The starting design is a 69-residue minibinder that lays one of its strands alongside a strand of its target, the dTMP kinase of Acanthamoeba castellanii medusavirus.

Target sequence: MTTKRGLFIAFEGIDGSGKTTQMQRCAGAIFAADKSNEVLMSREPTRHFRETLARMLANDAAPTAIADGFVQDRRRHVAEIIEPALSSGVHVLCDRYMLSTMAYQSVQGVDADALWDMHAGVLQPDLTIIFHCDPAIAARRLRARGGSDAFDRDDELQRKVHRAYLAMAAYLGIAANMNLEIVDASKSPDDVSAHVSKLVLEFLANNKED

Starting binder: ESDYLVAEANGDHIYIREATEEEVEAAEEHGFLPDEDFTDADIWDVAEELLRRRRNGEPPFFAFRFRRR

The two are predicted to dock like this:
């Protein structure tokens, strides 16, 4: 058994789907399996891009320009953070990645082939987990966490994005041969965690032996 | 074998590993995430606080309680 490249896992889903909680629980399961594991949790858009994104949105930038901005942020994020961690044997859990851009910008009317072409040469995750959650349930979960921002959420956009996640997952499964798993995030957090843990620990076991 | 993990911020991410005894001792003096399981913390609030600590010259980590299953 030798030091191996870390596992790269993307966590995807609409706001309120529980994906961030499940990402943290997944890290816990990785440590429970072997305390010598190391984990890096990251998210997109990175801090570097957030101010630019806010300006683009305020100026009604074209959806293709927004998608390009996300992809360029992703390239930098991979080069500076994700790839160095993976090469050092650190597992990377990323809160939003390629599929977020595919889903959100396809709802804005950007063609799937164009979105995918923008990703030429971008590192693919070893596993993408899609937290499939009824938007009404997700909205209730966001309200339960409080804050006035939960009431400003655009429910129609979230329904479109919910459907787009499934469509774009199907697209990437074919176009990129991407390893994608859909998890029923309407179930209890413990049931969802059990499913996610099984998926991830199987990938970890296979990497150690291969 | 420690019951604790350490969270360190490095830019836009949180790096987590098993805590050393020295880190646990330092956390006892400067702050744990108190008695919460690692999985109960709002990890992005933790990331923002760790960046604040680094900027201010404070210990740039939290220790987290971890339970084996």
């Amino acid at each position: 058994m030798t030091t191996k490249r870390g596992l790269f896992i993307a966590f995807e889903g609409i706001d309120g789907s529980g994906k961030t909680t499940q990402m943290q629980r997944c890290a816990g399961a990785i440590f429970a399996a072997d305390k010598s594991n190391e984990v890096l949790m990251s998210r997109e858009p990175t801090r570097h891009f957030r101010e630019t994104l806010a300006r683009m949105l305020a100026n009604d930038a074209a959806p293709t320009a927004i998608a390009d901005g996300f992809v360029q942020d992703r390239r930098r994020h991979v080069a500076e953070i994700i790839e160095p961690a993976l090469s050092s044997g650190v597992h990377v859990l990323c809160d939003r990645y390629m599929l977020s851009t595919m889903a959100y910008q396809s709802v804005q009317g950007v063609d799937a082939d164009a979105l995918w072409d923008m990703h030429a040469g971008v590192l693919q995750p070893d596993l993408t987990i899609i937290f499939h959650c009824d938007p009404a349930i997700a909205a209730r979960r966001l309200r339960a966490r409080g804050g006035s921002d939960a009431f400003d959420r655009d429910d129609e956009l979230q329904r479109k994005v919910h459907r787009a996640y499934l469509a774009m997952a199907a697209y990437l499964g074919i176009a990129a041969n991407m390893n994608l798993e859909i998890v029923d995030a309407s179930k209890s957090p413990d049931d969802v965690s059990a499913h996610v843990s099984k998926l991830v620990l199987e990938f970890l076991a296979n990497n150690k032996e291969d | 074998e420690s019951d604790y993990l350490v969270a360190e911020a490095n830019g836009d991410h949180i790096y987590i590993r098993e805590a050393t005894e020295e880190e646990v001792e330092a956390a006892e003096e400067h702050g744990f995430l108190p008695d919460e399981d690692f999985t109960d913390a709002d990890i992005w609030d933790v990331a923002e606080e760790l960046l604040r600590r680094r900027r201010n010259g404070e210990p740039p980590f939290f220790a987290f309680r971890f339970r084996r299953r």

All structures and effects here come from a prediction model, and real binding may differ.

In the binder's second strand, I14 and I16 form backbone hydrogen bonds with target M41 and V39. Binder L5, I16 and F66 gather around target F31, while a loop carrying binder F38 runs along the same target helix. On the binder's second helix, W44 lies against target M23, M41, S42 and R43, and E48 forms salt bridges with target R43 and R47. Each variant is compared with the parent sequence, meaning the best design so far.

Problem: Classify the predicted effect on binding of A to S at position 41 and R to Y at position 69 as increased, decreased, or unchanged.

Solution: Essentially unchanged, so the parent sequence stays. Binder loop residue 41 hydrogen-bonds to target Q24 through its backbone, which serine supplies just as alanine does. Position 69 has no lasting contact with the target in either form.

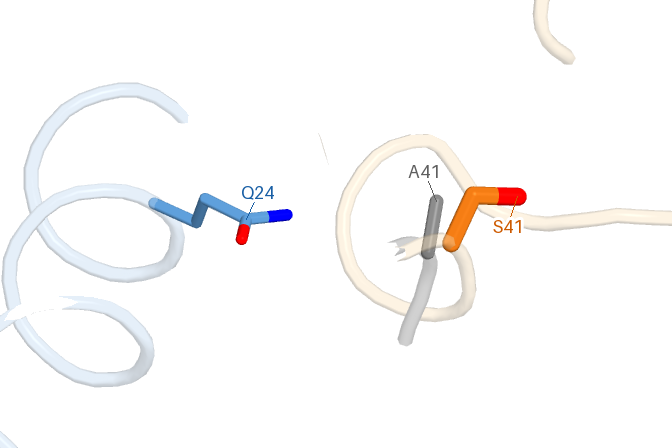
A to S at position 41 near target Q24, with the old side chain gray, the new one orange and the target's residues blue. In every panel, a dashed line is a polar contact in that particular model; only those that persist from model to model count as bonds in the text.

Problem: Would W to S at position 44 hurt how this binder sticks to the target?

Solution: Yes, it's predicted to hurt badly, and the variant is dropped. Tryptophan spans target M23, M41, S42 and R43 and hydrogen-bonds to D95. With serine, the binder cannot be placed reliably, probably because so small a side chain leaves that surface uncovered.

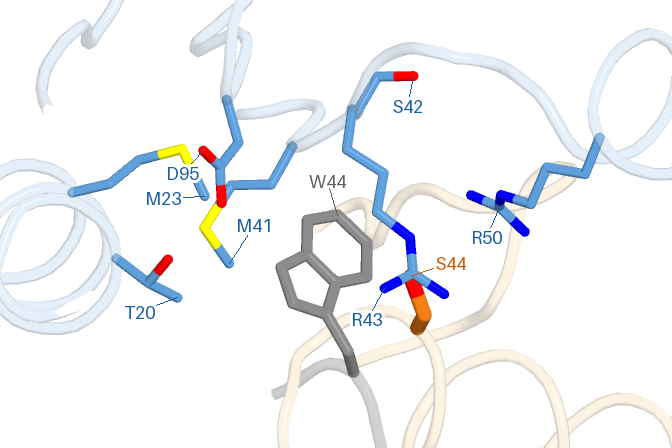
W to S at position 44, overlaid on the parent's pose, with target M23, M41, R43 and D95.

Problem: For the variant with E to Q at position 1, L to I at position 5 and D to R at position 12, indicate the direction of any change in binding.

Solution: Downward: predicted binding deteriorates, and the parent sequence stays. Binder Q1 loses the salt bridge to target K35, while I5 still meets target F31. In the loop at position 12, arginine gives up aspartate's hydrogen bonds and its salt bridge to target R47, and brings positive charge near target R76. Repulsion plausibly contributes, though no replacement is tested alone.

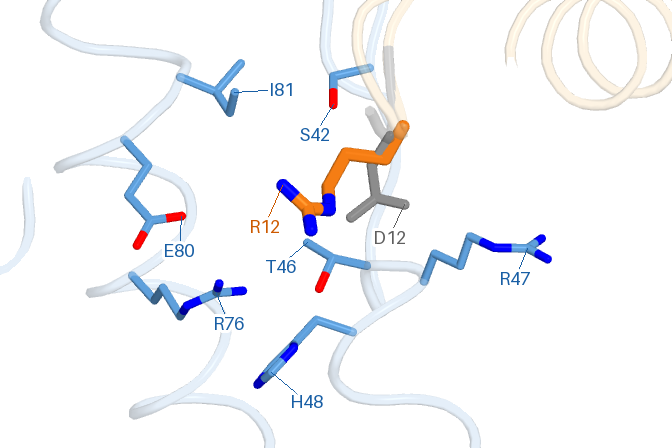
D to R at position 12, with target T46, R47 and R76.

Problem: Does combining E to D at position 1, Y to P at position 15, F to W at position 38 and E to L at position 48 weaken the interaction?

Solution: Yes, it greatly weakens the predicted interaction, and none is kept. No dependable pose emerges, so only the old contacts offer clues. Proline may distort the pairing strand where binder Y15 hydrogen-bonds to target E38. Leucine cannot make the salt bridges of binder E48, and tryptophan may crowd target A27 and M41.

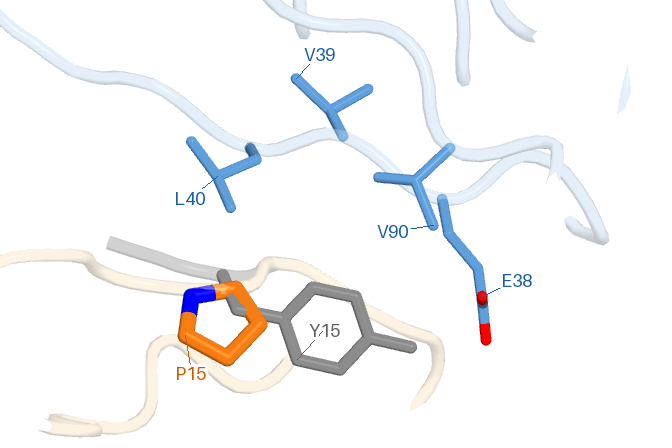
Y to P at position 15, overlaid on the parent's pose, with target E38 and V90.

Problem: Is predicted binding increased, decreased, or unchanged by D to E at position 12, R to K at position 17 and R to M at position 68?

Solution: About unchanged, and the parent sequence stays. Binder E12 remains acidic and finds a salt bridge with target R50 in place of R47. Binder M68 rests on target A32 and K35, removing a like-charge pairing, but K17 only grazes the target and binder E18 loses its bridge to K35. Gains and losses may cancel.

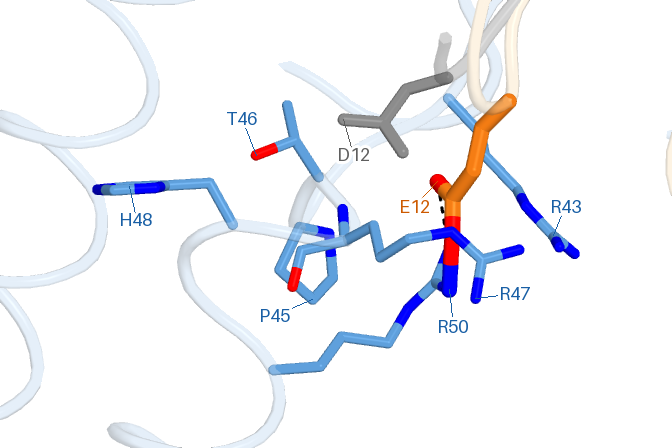
D to E at position 12, with target T46, R47 and R50.

Problem: Would D to A at position 12 and I to L at position 43 hurt the binder's hold?

Solution: Yes, they're predicted to hurt, and both are dropped. Alanine still touches target R47 but loses the salt bridge and hydrogen bonds. Leucine keeps the packing against target Q24 and M41, while the backbone bond to Q24 passes to binder F38. Binder W44 also loses its bond to target D95. Either replacement could be responsible.

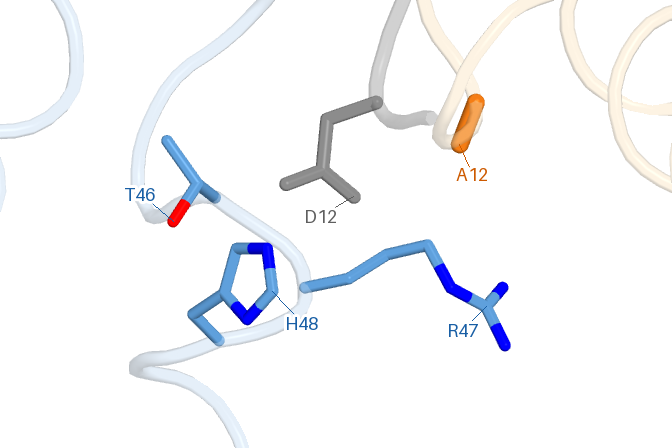
D to A at position 12, with target T46, R47 and H48.

Problem: With Y to R at position 15 and F to H at position 38, which way does binding move, if at all?

Solution: Downward in the prediction, so neither is kept. Arginine gains a salt bridge to target E38 but gives up tyrosine's packing on E38 and V90. Histidine loses phenylalanine's hold on target A27 and M41. The new charge pair apparently cannot make up for the lost packing.

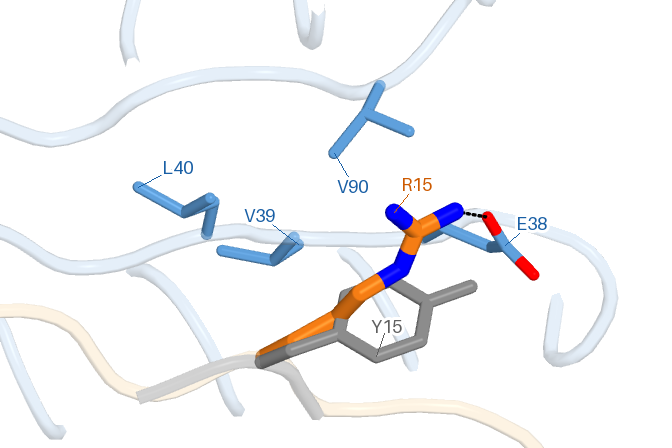
Y to R at position 15, with target E38 and V90.

Problem: Does F to Q at position 38 weaken the interaction between binder and target?

Solution: Yes, the modelled interaction weakens, and the parent sequence stays. Glutamine makes no stable contact where phenylalanine rests on target A27 and M41. This lone replacement suggests that the greasy patch prefers a fitting nonpolar ring to a polar side chain.

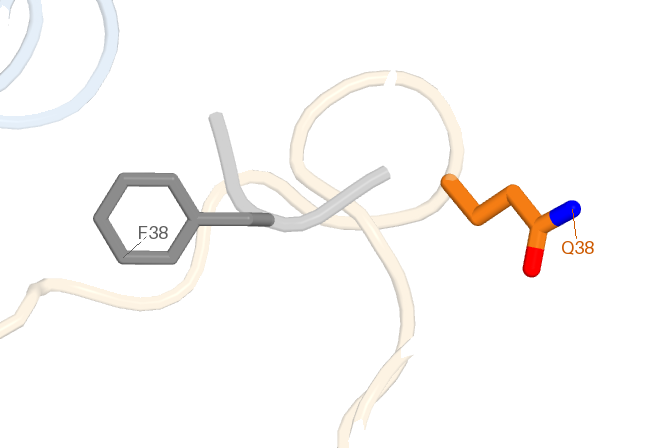
F to Q at position 38, with the old binder overlaid on the new pose and no target residue near enough to draw.

Problem: Classify the predicted effect of T to E at position 39 on binding as increased, decreased, or unchanged.

Solution: Increased, and this becomes the parent sequence. Both residues lie against target R25 from the binder's loop. Glutamate's charge may suit that arginine, although no salt bridge appears between them here. Elsewhere, binder D3 gains a bridge to target K35, and a backbone bond to target Q24 shifts from binder I43 to F38.

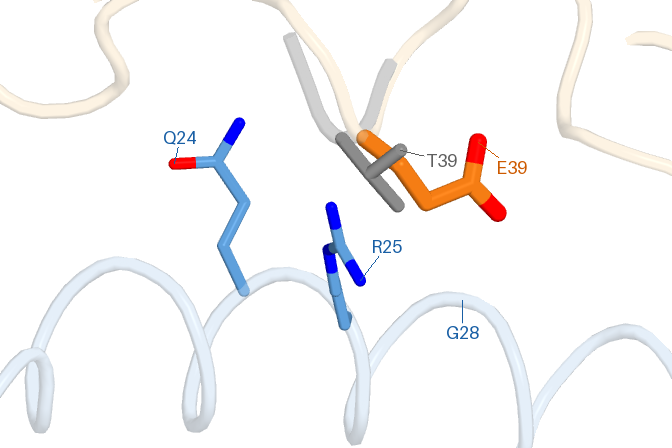
T to E at position 39, with target Q24, R25 and G28.

Problem: Would H to D at position 13 and E to H at position 18 hurt how the binder sticks?

Solution: No, they're expected to help, actually, and both carry forward. On the pairing strand, aspartate keeps contact with target L40 and S42, lets go of I81 and adds a hydrogen bond to S42. Histidine only brushes target K35, whereas glutamate lies against F31 and K35. Binder N10 gains contact with target L40, though binder D12 loses several contacts. The new hydrogen bond may help, but its share is unknown.

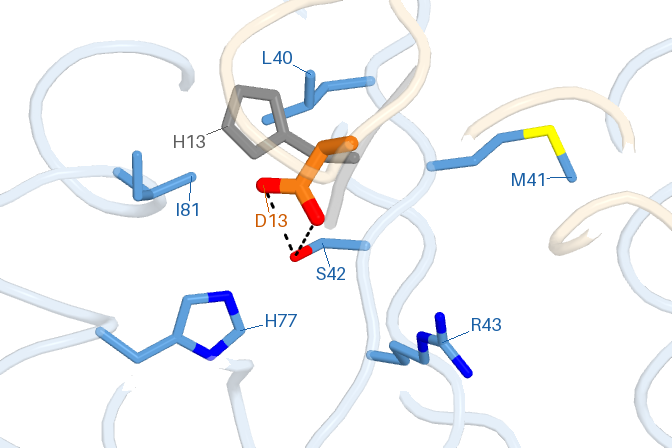
H to D at position 13, with target L40, S42, H77 and I81.

Problem: For Y to H at position 15, F to L at position 32, A to V at position 41 and L to I at position 51 together, indicate the direction of any change in binding.

Solution: Upward: predicted binding improves, and all four join the parent sequence. Their own contacts hardly change and don't explain the gain. Binder H15 keeps tyrosine's contacts with target E38 and V90, V41 keeps its backbone bond, L32 makes no firm contact and I51 skims target R47. Elsewhere, binder D13 and H18 gain hydrogen bonds to target H77 and the F31 backbone, respectively, while binder W44 loses its bond to target D95.

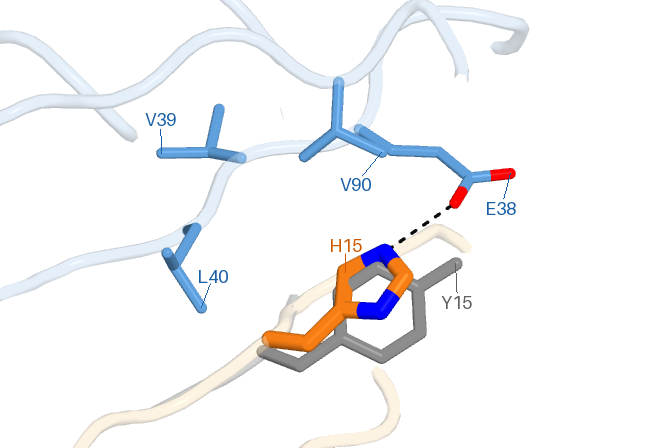
Y to H at position 15, with target E38 and V90.

Problem: Do L to Y at position 5, I to T at position 14 and E to V at position 48 weaken the interaction?

Solution: Yes, the predicted interaction weakens sharply, and the variant is dropped. Binder Y5 still meets target F31, and T14 keeps the backbone pairing with target M41. Valine, however, loses the helix's salt bridge to target R47. The missing charge is a likely cause, though the other replacements may contribute, and binder D13 and H18 also lose their newly gained hydrogen bonds.

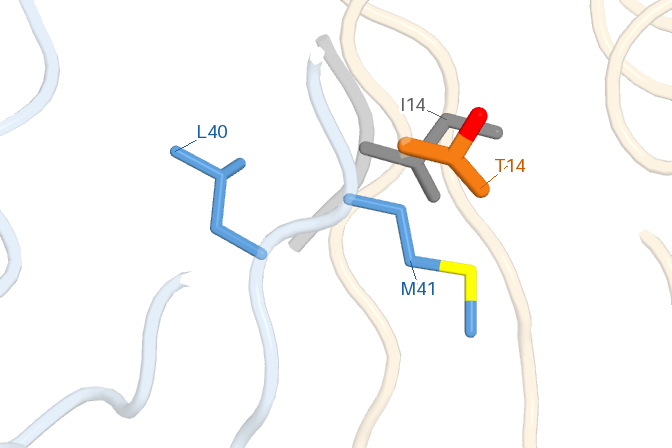
I to T at position 14, with target L40 and M41.

Problem: Does V to Y at position 41 leave predicted binding increased, decreased, or unchanged?

Solution: Roughly unchanged, so valine stays. The backbone bond to target Q24 survives, as it does with serine, suggesting that this loop position tolerates varied side chains. Contacts from binder D13 to target H77 and from binder I16 to target M41 disappear at little apparent cost.

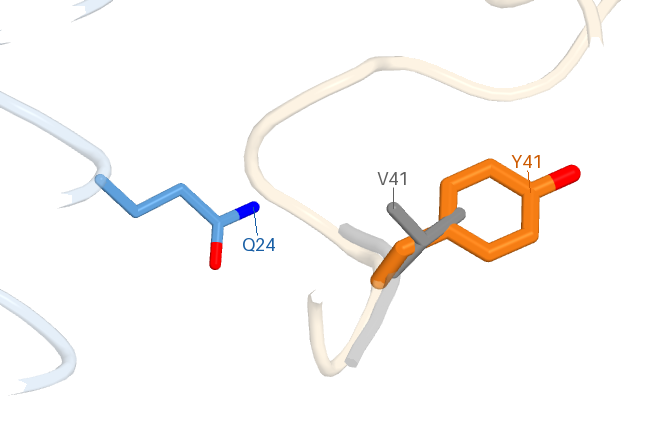
V to Y at position 41, with target Q24.

Problem: Would E to V at position 1, D to F at position 12, I to T at position 16 and F to I at position 38 hurt binding?

Solution: Yes, they're predicted to hurt, and none is kept. Binder V1 and F12 lose salt bridges to target K35 and R47. Threonine keeps the strand pairing and adds a hydrogen bond to target V39, but no longer reaches M41. Isoleucine keeps the backbone bond to target Q24 without the ring's packing along that helix. A new bridge from binder E39 to target R25 seems insufficient compensation.

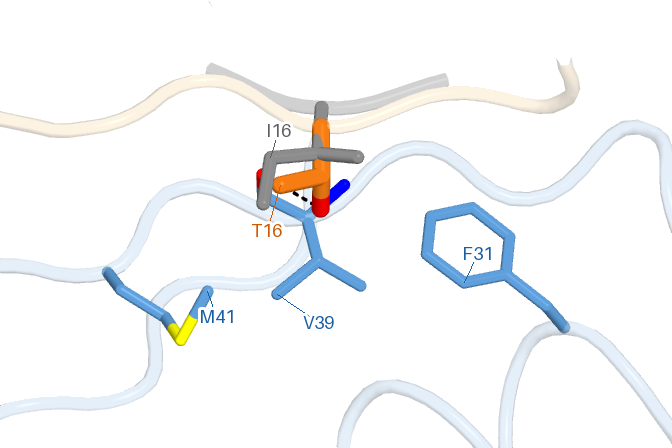
I to T at position 16, with target F31, V39 and M41.

Problem: For I to L at position 14, R to Q at position 17 and I to F at position 51, what is the direction of any change in binding?

Solution: Upward: computed binding improves, and all three are kept. Binder L14 preserves the backbone pairing with target M41, and Q17 still rests on target E38. Phenylalanine settles against target R47, which isoleucine only skims, perhaps because a flat ring suits arginine's flat end. Binder W44 also regains its bond to target D95, and binder E48 adds a bridge to target R50. No single replacement can be credited.

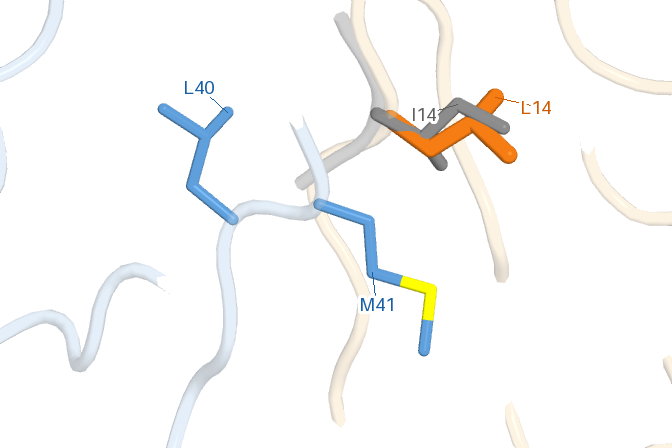
I to L at position 14, with target L40 and M41.

That variant is the best overall, with a confidently modelled interface and far better predicted binding than the start. It carries D13, L14, H15, Q17, H18, L32, E39, V41 and F51.

Final binder: ESDYLVAEANGDDLHIQHATEEEVEAAEEHGLLPDEDFEDVDIWDVAEELFRRRRNGEPPFFAFRFRRR

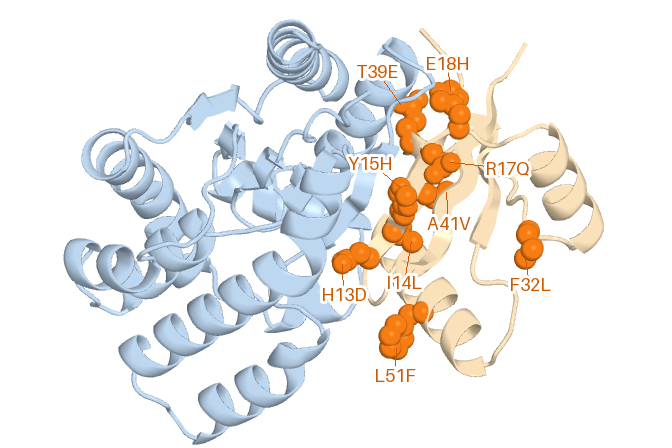
The final complex, with the target pale blue, the binder pale orange and side chains that differ from the start as orange spheres.

Against this target, the predictions favor a binder strand paired with target V39 and M41 through positions 16 and 14, both nonpolar, with binder L5 and F66 helping to cover target F31. The clearest side-chain preferences, each tested alone, are tryptophan at 44 over target M23 and M41, phenylalanine at 38 against the helix bearing A27, and glutamate at 39 beside target R25.

Combined replacements suggest, less certainly, acids at binder positions 12 and 48 facing the target's R43, R47 and R50, with an aromatic ring at 51. They also favor a hydrogen-bond acceptor at 13 and a ring that can hydrogen-bond at 15. Binder position 41 works through its backbone and accepts small or large residues. The predictions argue against shrinking W44, making position 38 polar, removing the negative charge at 12 or 48, or putting proline in the pairing strand.